# Designing an antibody against a FeoA family protein

The target is a FeoA family protein from Eubacteriales: MLILKTLTDIPVKNTATVEDLLFNGNLRERMLALGVTRGASIKVVRKGPKGNLTIYNIRGTKIALRSEESNLIIVSDN

The starting antibody Fv, numbered sequentially along each chain: VH: QVQLVQSGAEVKKPGSSVKVSCKASGGTFSNVTISWVRQAPGQGLEWMGGINPTLGRTNYAQKFQGRVTITADESTSTAYMELSSLRSEDTAVYYCARYHLFRYLPKSGNPDDRNIWGQGTTVTVSS VL: QSALTQPASVSASPGQSITISCTGTSSDIGGDLPVSWYQQHPGKAPKLLIFDDSKRLSGVSHRFSGSKSGNTASLTISGLQAEDEADYYCSSLLGPYKWVFGTGTKVTVL

In silico complex, binder last:
């Protein structure tokens, strides 16, 4: 059985697979356009300078997300 | 069909603690959260906290931080909420609710199973 | 954080339509976080009607519709019936295991 977490649950330097996005509207469309899609691999790179953002790598692109956003990205870490 | 059955009503004195149980029947605690929501007489719904039973991860509303403890036992499909240092304003009906983390689950696949509530447990705090 | 703001009460006659507003901030509704709507009859647990802003649960009448624009979500009940007399709550998902509820709206059918 697949154990599901939020992206916020994944430690720095670890990788996870995107399973679902729970937010909607423009935020969902923006994430999909950035390649945050079901089945995509996403790596937690580091915390940002102020600690309110986390830097992720997806498909070779670095993106910064707030915890409010990462909390609603459902992932698996296998 | 999943049902959540809560423990019975409680009458408590100020300063004591109460522990309410919430047992799932007809389903599992896999890839869900269990939240606790209370409602004082004549008042609205107030989220207290929640748990992911599989991960053992919790989140508490700031108002209840330090007084509430939420736990779960996957082997019995039962979640618990304990509220300590009770006051008269803690008199309320306490609900557990089960939420799927996914919008669309592969096996259960039905978004209509997203949200199931227990029947509620009345806790009365009186001197 | 703060409760989502709803009108305290709304009333209308049978057959009319009503709309219940639910106003939050850019940290919840305005941040594209999903909104749900619950119906609660006296003495009963809340019942989910609408999730993900506008999606009805199976078995929920098409007289109920949800929408969202900016910081405000709305529940519309068309063809109001006596059984619709209840309390209605919106909620927004703020993260795993974290919800905020609206202040609640009492709907009275005249």
């Amino acid at each position: 059985m697949l154990i599901l977490k939020t992206l916020t649950d994944i430690p720095v330097k670890n990788t996870a697979t995107v399973e679902d996005l729970l937010f909607n509207g423009n935020l969902r469309e923006r994430m999909l356009a950035l390649g945050v899609t079901r089945g995509a691999s996403i790596k937690v790179v580091r915390k940002g300078p102020k600690g309110n953002l986390t830097i992720y790598n997806i498909r070779g692109t670095k993106i910064a997300l707030r915890s409010e956003e990462s909390n609603l990205i459902i992932v698996s870490d296998n | 069909q999943v049902q959540l059955v809560q423990s019975g009503a409680e009458v408590k004195k100020p300063g004591s603690s109460v522990k309410v149980s919430c047992k799932a029947s007809g389903g599992t605690f896999s890839n869900v959260t269990i939240s606790w929501v209370r409602q004082a007489p004549g008042q609205g719904l107030e989220w207290m906290g929640g748990i992911n039973p599989t991960l053992g991860r919790t989140n508490y509303a700031q108002k209840f931080q330090g007084r509430v403890t939420i736990t779960a036992d996957e082997s019995t499909s039962t979640a618990y909420m304990e509220l300590s240092s009770l006051r008269s304003e803690d008199t309320a009906v306490y609900y557990c609710a089960r939420y799927h983390l996914f919008r669309y689950l592969p096996k259960s696949g039905n978004p209509d199973d997203r949200n199931i509530w227990g029947q509620g447990t009345t806790v009365t705090v009186s001197s | 954080q703060s409760a989502l703001t709803q009108p305290a009460s709304v009333s209308a006659s049978p057959g009319q339509s009503i709309t219940i507003s639910c106003t939050g901030t850019s940290s919840d509704i305005g941040g594209d976080l999903p909104v749900s709507w619950y119906q609660q009859h006296p003495g009963k647990a809340p019942k989910l009607l609408i999730f993900d802003d506008s999606k009805r649960l199976s078995g929920v009448s098409h007289r109920f519709s949800g929408s969202k624009s900016g910081n405000t979500a709305s529940l519309t009940i068309s063809g109001l019936q006596a059984e619709d007399e209840a309390d209605y709550y919106c909620s927004s998902l703020l993260g795993p295991y974290k919800w905020v509820f609206g202040t609640g709206t009492k709907v009275t059918v005249l």

Every structure here, and every gain, loss or tie in binding, is computed rather than measured.

## Design 1

Does heavy F102L + light D32S improve on the starting antibody? Yes, predicted binding improves, and this design becomes the incumbent.

In CDR-L1, light Ser32 keeps the aspartate's backbone-to-backbone hydrogen bond with target Asn24 and its hold on target Leu27. It packs less widely and trades a bond to the target's Asn26 backbone for another to the Asn24 backbone, a job that may suit a small hydroxyl. In CDR-H3, heavy Leu102 stays against target Leu4 and exchanges target Ile74 for Asp20. Either mutation could be responsible.

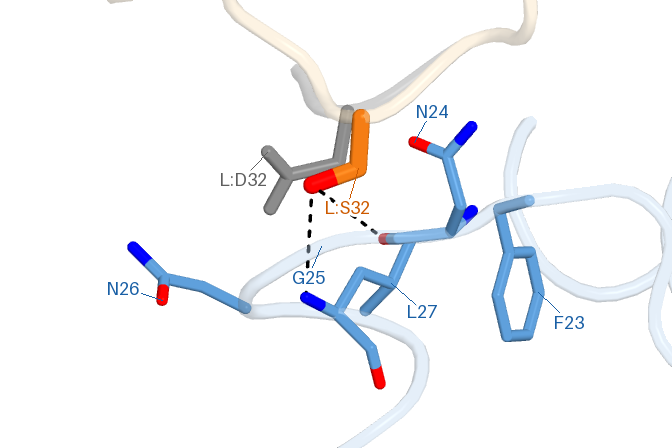
Light D32S beside target Phe23 to Leu27, with the old side chain gray, the new one orange and target residues blue. Only one of the repeated predictions is pictured each time, with dashes for its possible hydrogen bonds; the discussion ignores those that don't recur across predictions.

## Design 2

Where does heavy R103W + light P96D belong: stronger binder, weaker binder or no change? Much weaker, by prediction, so the incumbent stays.

Heavy Arg103 normally hydrogen-bonds to target Asp20 and Leu21, while light Pro96 rests on target Thr6. The variant cannot be placed reliably, so its contacts are unknown. A bulky indole or a new negative charge may fit these sites poorly.

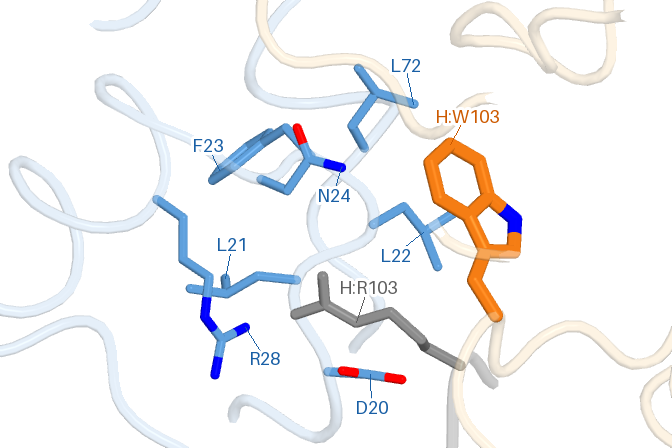
Heavy R103W laid onto the earlier design's pose, near target Asp20, Leu21 and Arg28.

## Design 3

Does heavy R103K + Y104K leave binding intact? Yes, predicted binding is essentially untouched, and the incumbent is kept.

Heavy Lys103 bonds to the target backbone at Leu21, Leu22 and Phe23, where arginine reaches only Leu21. However, heavy Lys104 loses the tyrosine's backbone bond and packing with target Asp20, and heavy Thr54 leaves target Ile3. Gains and losses plausibly cancel.

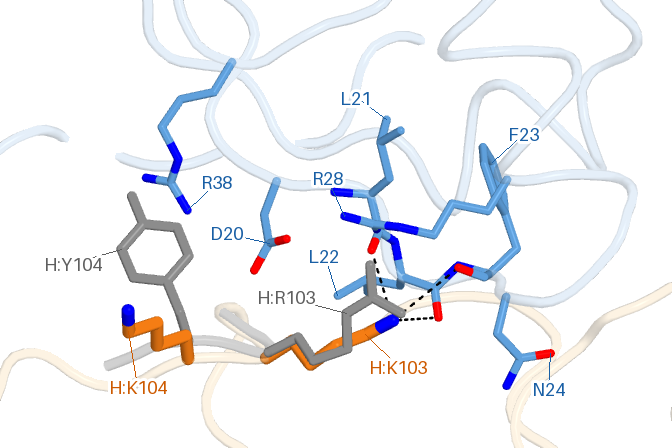
Heavy R103K + Y104K beside target Asp20 to Asn24, Arg28 and Arg38.

## Design 4

After heavy L102S + light D53Q, how well does the antibody bind? Less well, the prediction says, and both mutations are dropped.

Heavy Ser102 replaces packing on target Leu4 and Asp20 with a hydrogen bond to Asp20. Light Gln53 loses the aspartate's bond to target Asn24, as does light Lys68 its own. A new salt bridge from heavy Arg103 to target Asp20 apparently cannot make up for these losses.

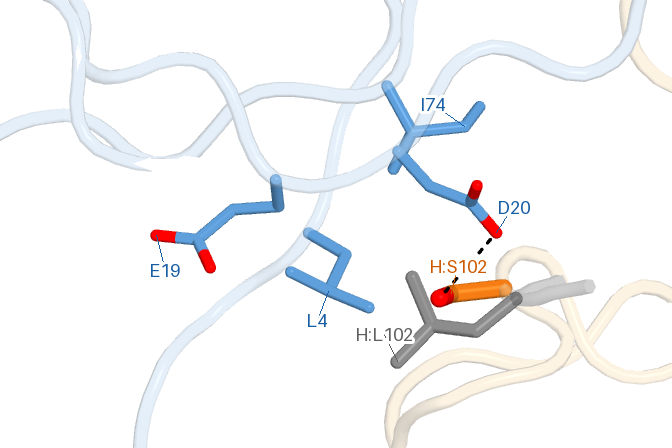
Heavy L102S with target Leu4, Glu19, Asp20 and Ile74.

## Design 5

Which tag fits heavy L101R + light S32G: better, worse or tie? Worse, by a large computed margin.

Light Gly32 keeps the backbone pairing with target Asn24 but loses serine's other bonds and its contact with target Leu27. Heavy Arg101 still lies on target Leu4 and adds a bond to its backbone, yet brings a positive side chain against target Lys5. Either the missing hydroxyl or the added charge could be costly.

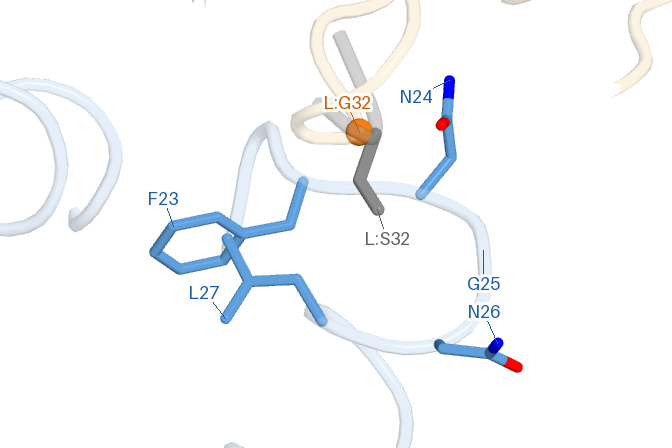
Light S32G beside target Phe23 to Leu27.

## Design 6

Compared with the incumbent, does heavy N31L + light D52S bind better? No, predicted binding declines sharply.

In CDR-H1, heavy Leu31 still touches target Leu4, but without asparagine's amide it gives up the bonds to the target backbone at Leu2 and Leu4. Light Ser52 preserves a bond to target Asn24, although light Lys68 lets go of that residue and light Ser32 releases target Leu27. Two separate polar attachments seem to suffer together.

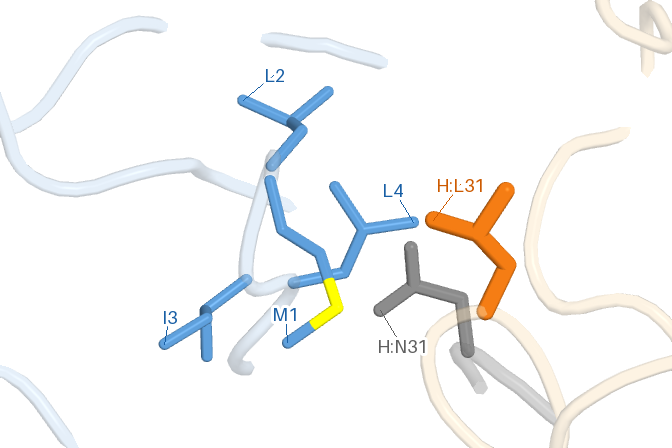
Heavy N31L beside target Met1 to Leu4.

## Design 7

Is light S32R + D52R + L94Y a stronger binder, a weaker one or unchanged? It is predicted to be far weaker.

In the incumbent, light Ser32 and Asp52 both bond to target Asn24, while light Leu94 grazes target Leu72. No trustworthy pose emerges for the variant. Two long arginines might crowd the site, but there are no contacts to confirm it.

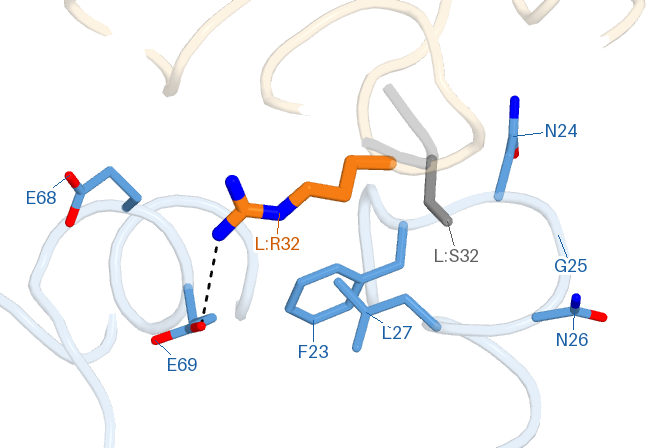
Light S32R with target Asn24, Leu27, Glu68 and Glu69.

## Design 8

Does binding survive heavy Y104D + light D52H intact? No, the pair impairs modelled binding.

Heavy Asp104 retains the backbone bond to target Asp20 but replaces tyrosine's packing with a like charge, which probably repels. Light His52 leans on target Leu22 instead of bonding to target Asn24. Bonds from heavy Arg103 to target Leu21 and from light Ser32 to target Leu27 also disappear.

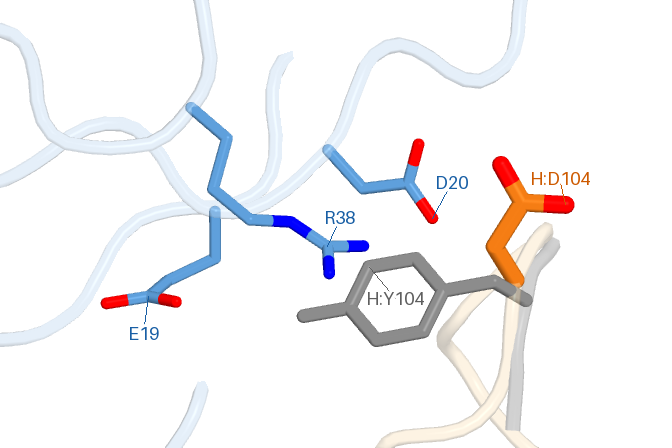
Heavy Y104D with target Glu19, Asp20 and Arg38.

## Design 9

How well should the antibody bind after heavy R103K + light S32R + light D52L? Far less well, according to the prediction.

Heavy Lys103 gains a salt bridge with target Asp20. Light Arg32, however, loses serine's hydrogen bonds and sits near the positive target Arg66. Light Leu52 meets target Leu22 and holds target Asn24 only through its own backbone, while the light Lys68 bond vanishes. Since heavy R103K is tolerated in design 3, suspicion falls on the light mutations.

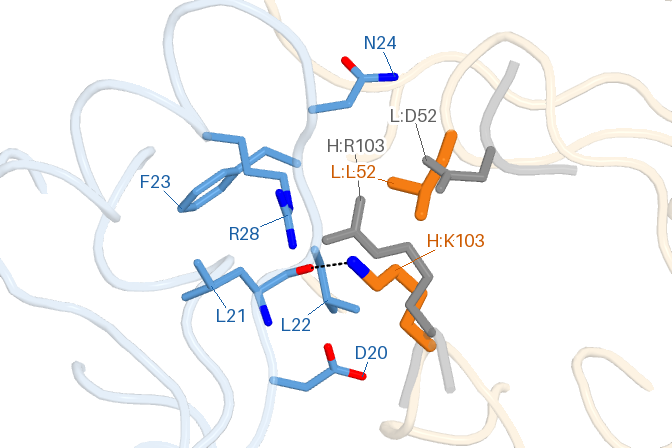
Heavy R103K + light D52L beside target Asp20 to Asn24 and Arg28.

## Design 10

Better, worse or tie for heavy L102H + heavy P106F + light L33A? Better, by prediction, and all three join the incumbent.

Heavy His102 keeps target Leu4 and releases target Asp20, as do heavy Tyr104's packing contact and heavy Arg103's backbone bond. Heavy Phe106, like the proline, has no lasting contact, and light Ala33 only brushes target Asn24. Elsewhere, heavy Leu55 gains packing on target Asp9 and light Leu93 on target Leu72. The loops may settle differently, but direct contacts do not explain the gain.

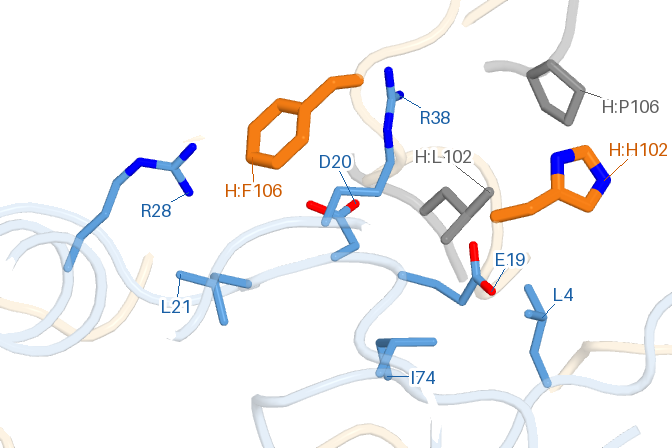
Heavy L102H + P106F with target Leu4, Glu19, Asp20 and Ile74.

## Design 11

Does heavy H102R + light S32T improve on this incumbent? No, computed binding falls steeply.

Heavy Arg102 stays on target Leu4 and forms a salt bridge with target Glu19, but approaches the positive target Arg38. Light Thr32 retains only the backbone pairing with target Asn24. Threonine still has a hydroxyl, so its extra methyl may prevent the fit that serine achieves.

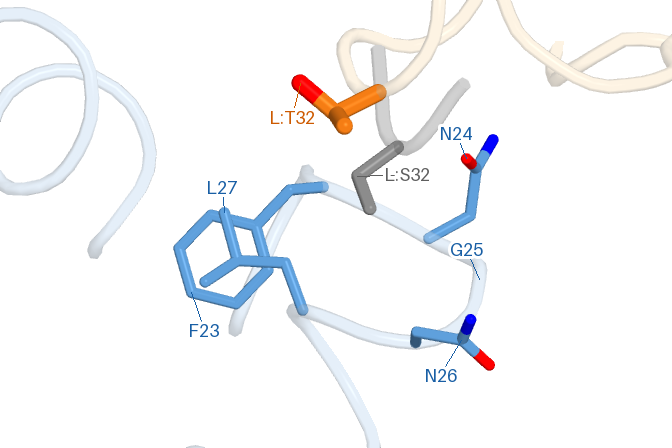
Light S32T beside target Phe23 to Leu27.

## Design 12

Which bin takes heavy L55V + L105F: stronger, weaker or no change? Stronger, in the prediction, and both mutations are carried forward.

In CDR-H2, heavy Val55 packs against target Lys5 and Asp9 just as leucine does. Heavy position 105 has no persistent target contact before or after. A snugger fit or altered loop shape is possible, but the contacts leave the gain unexplained.

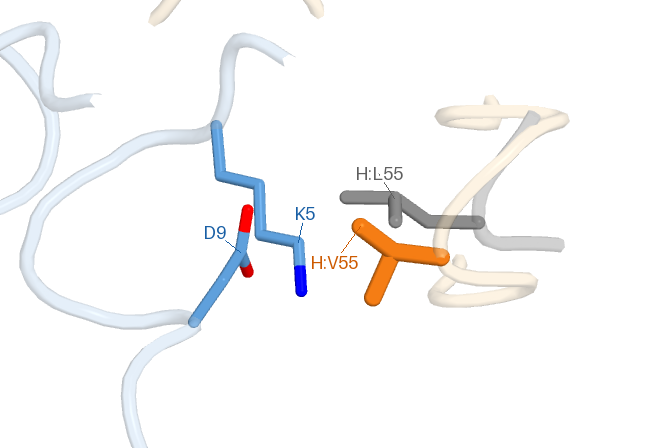
Heavy L55V with target Lys5 and Asp9.

## Design 13

Does heavy H102L + Y104G preserve binding? No, it weakens predicted binding, and the incumbent stands.

Heavy Leu102 covers target Leu4 as histidine does. Heavy Gly104 gains a backbone bond to target Asp20, and heavy Asn52 gains one to the target's Leu4 backbone. These contacts do not account for the decline, though glycine's flexibility could carry a cost.

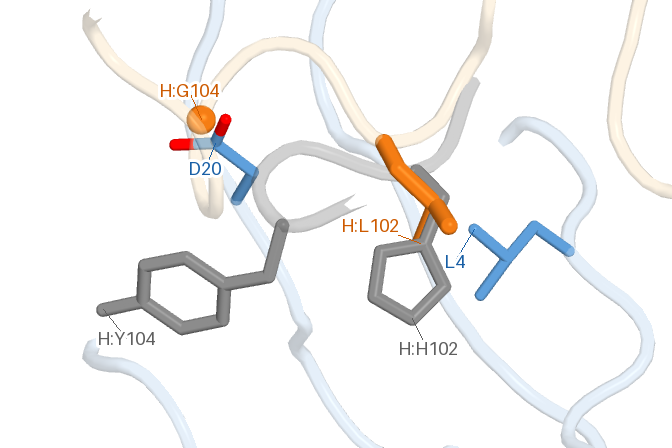
Heavy H102L + Y104G with target Leu4 and Asp20.

## Design 14

After heavy L101Y + light Y97F, how does binding fare? It is expected to be much poorer.

Heavy Tyr101 keeps target Leu4 and also reaches target Ile74. In CDR-L3, light Phe97 lacks tyrosine's hydroxyl and loses the bond to target Asp9. Light Leu93 also leaves target Leu72, and light Pro96 leaves target Leu22. The missing bond, or displacement by the larger heavy residue, may loosen this loop.

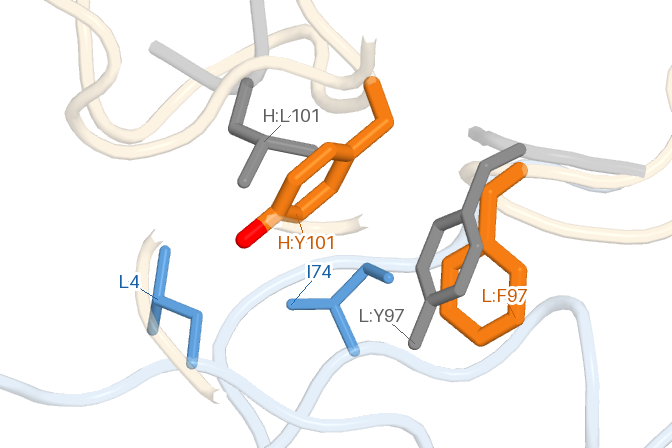
Heavy L101Y + light Y97F with target Leu4 and Ile74, the old binder laid onto the new pose.

## Design 15

Would you tag heavy N52L + Y104G better, worse or tie? A predicted tie, so neither mutation is adopted.

Heavy Leu52 packs against target Lys5, which asparagine only skims, and heavy Gly104 grazes target Glu19 and Asp20. Heavy Leu101 and Arg103 gain packing, while heavy His102 loses target Leu4. Because heavy Y104G also occurs in design 13, that decline may owe more to losing histidine, unless heavy Leu52 compensates here.

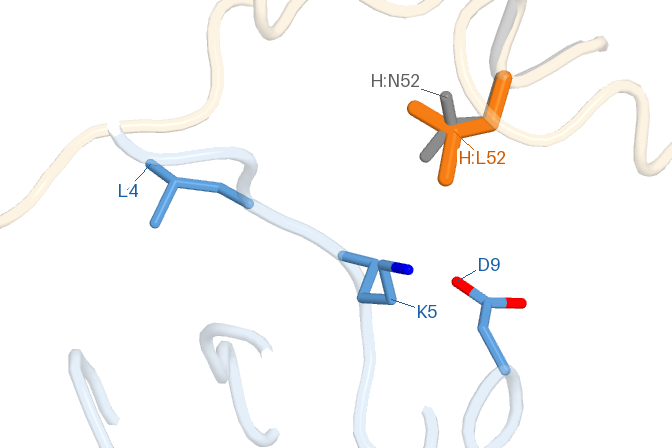
Heavy N52L with target Leu4, Lys5 and Asp9.

## What does this target want?

Design 12 is the best overall, with predicted binding far better than the start. It carries heavy L55V + F102H + L105F + P106F and light D32S + L33A.

Its sequence is: VH: QVQLVQSGAEVKKPGSSVKVSCKASGGTFSNVTISWVRQAPGQGLEWMGGINPTVGRTNYAQKFQGRVTITADESTSTAYMELSSLRSEDTAVYYCARYHLHRYFFKSGNPDDRNIWGQGTTVTVSS VL: QSALTQPASVSASPGQSITISCTGTSSDIGGSAPVSWYQQHPGKAPKLLIFDDSKRLSGVSHRFSGSKSGNTASLTISGLQAEDEADYYCSSLLGPYKWVFGTGTKVTVL

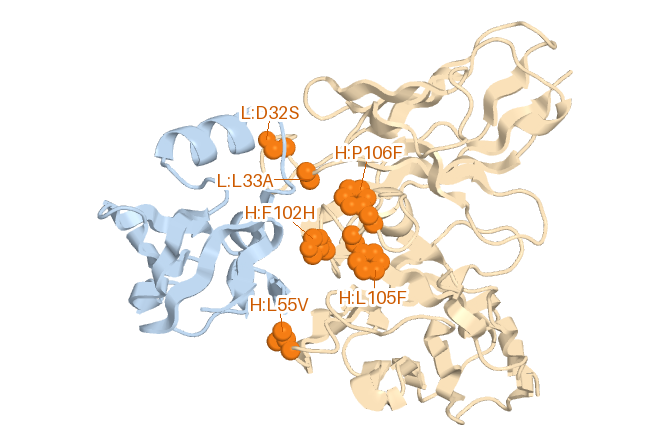
The final complex, with the target pale blue, the binder pale orange and side chains that differ from the start as orange spheres.

Mutations always arrive in groups here, so individual preferences are inferences. Around target Asn24 and Leu27, the predictions favor a small serine at light 32, supported by hydrogen bonds from light Asp52, Asp53 and Lys68. Nearby, nonpolar light Pro34, Leu93 and Pro96 cover target Leu22.

At the target's N-terminal stretch, they favor an amide at heavy 31 for backbone bonds, with heavy Leu101 and His102 against target Leu4. Target Asp9 takes a salt bridge from heavy Arg57, a hydrogen bond from light Tyr97 and packing from compact heavy Val55.

The predictions disfavor designs with glycine, threonine or arginine at light 32, replacements for light Asp52 or Asp53, arginine at heavy 101 or 102, large aromatics at heavy 101 or 103, or an acid facing target Asp20. Above all, they favor preserving the hydrogen bonds around target Asn24, since designs that lose them fare worse even when they gain a salt bridge elsewhere.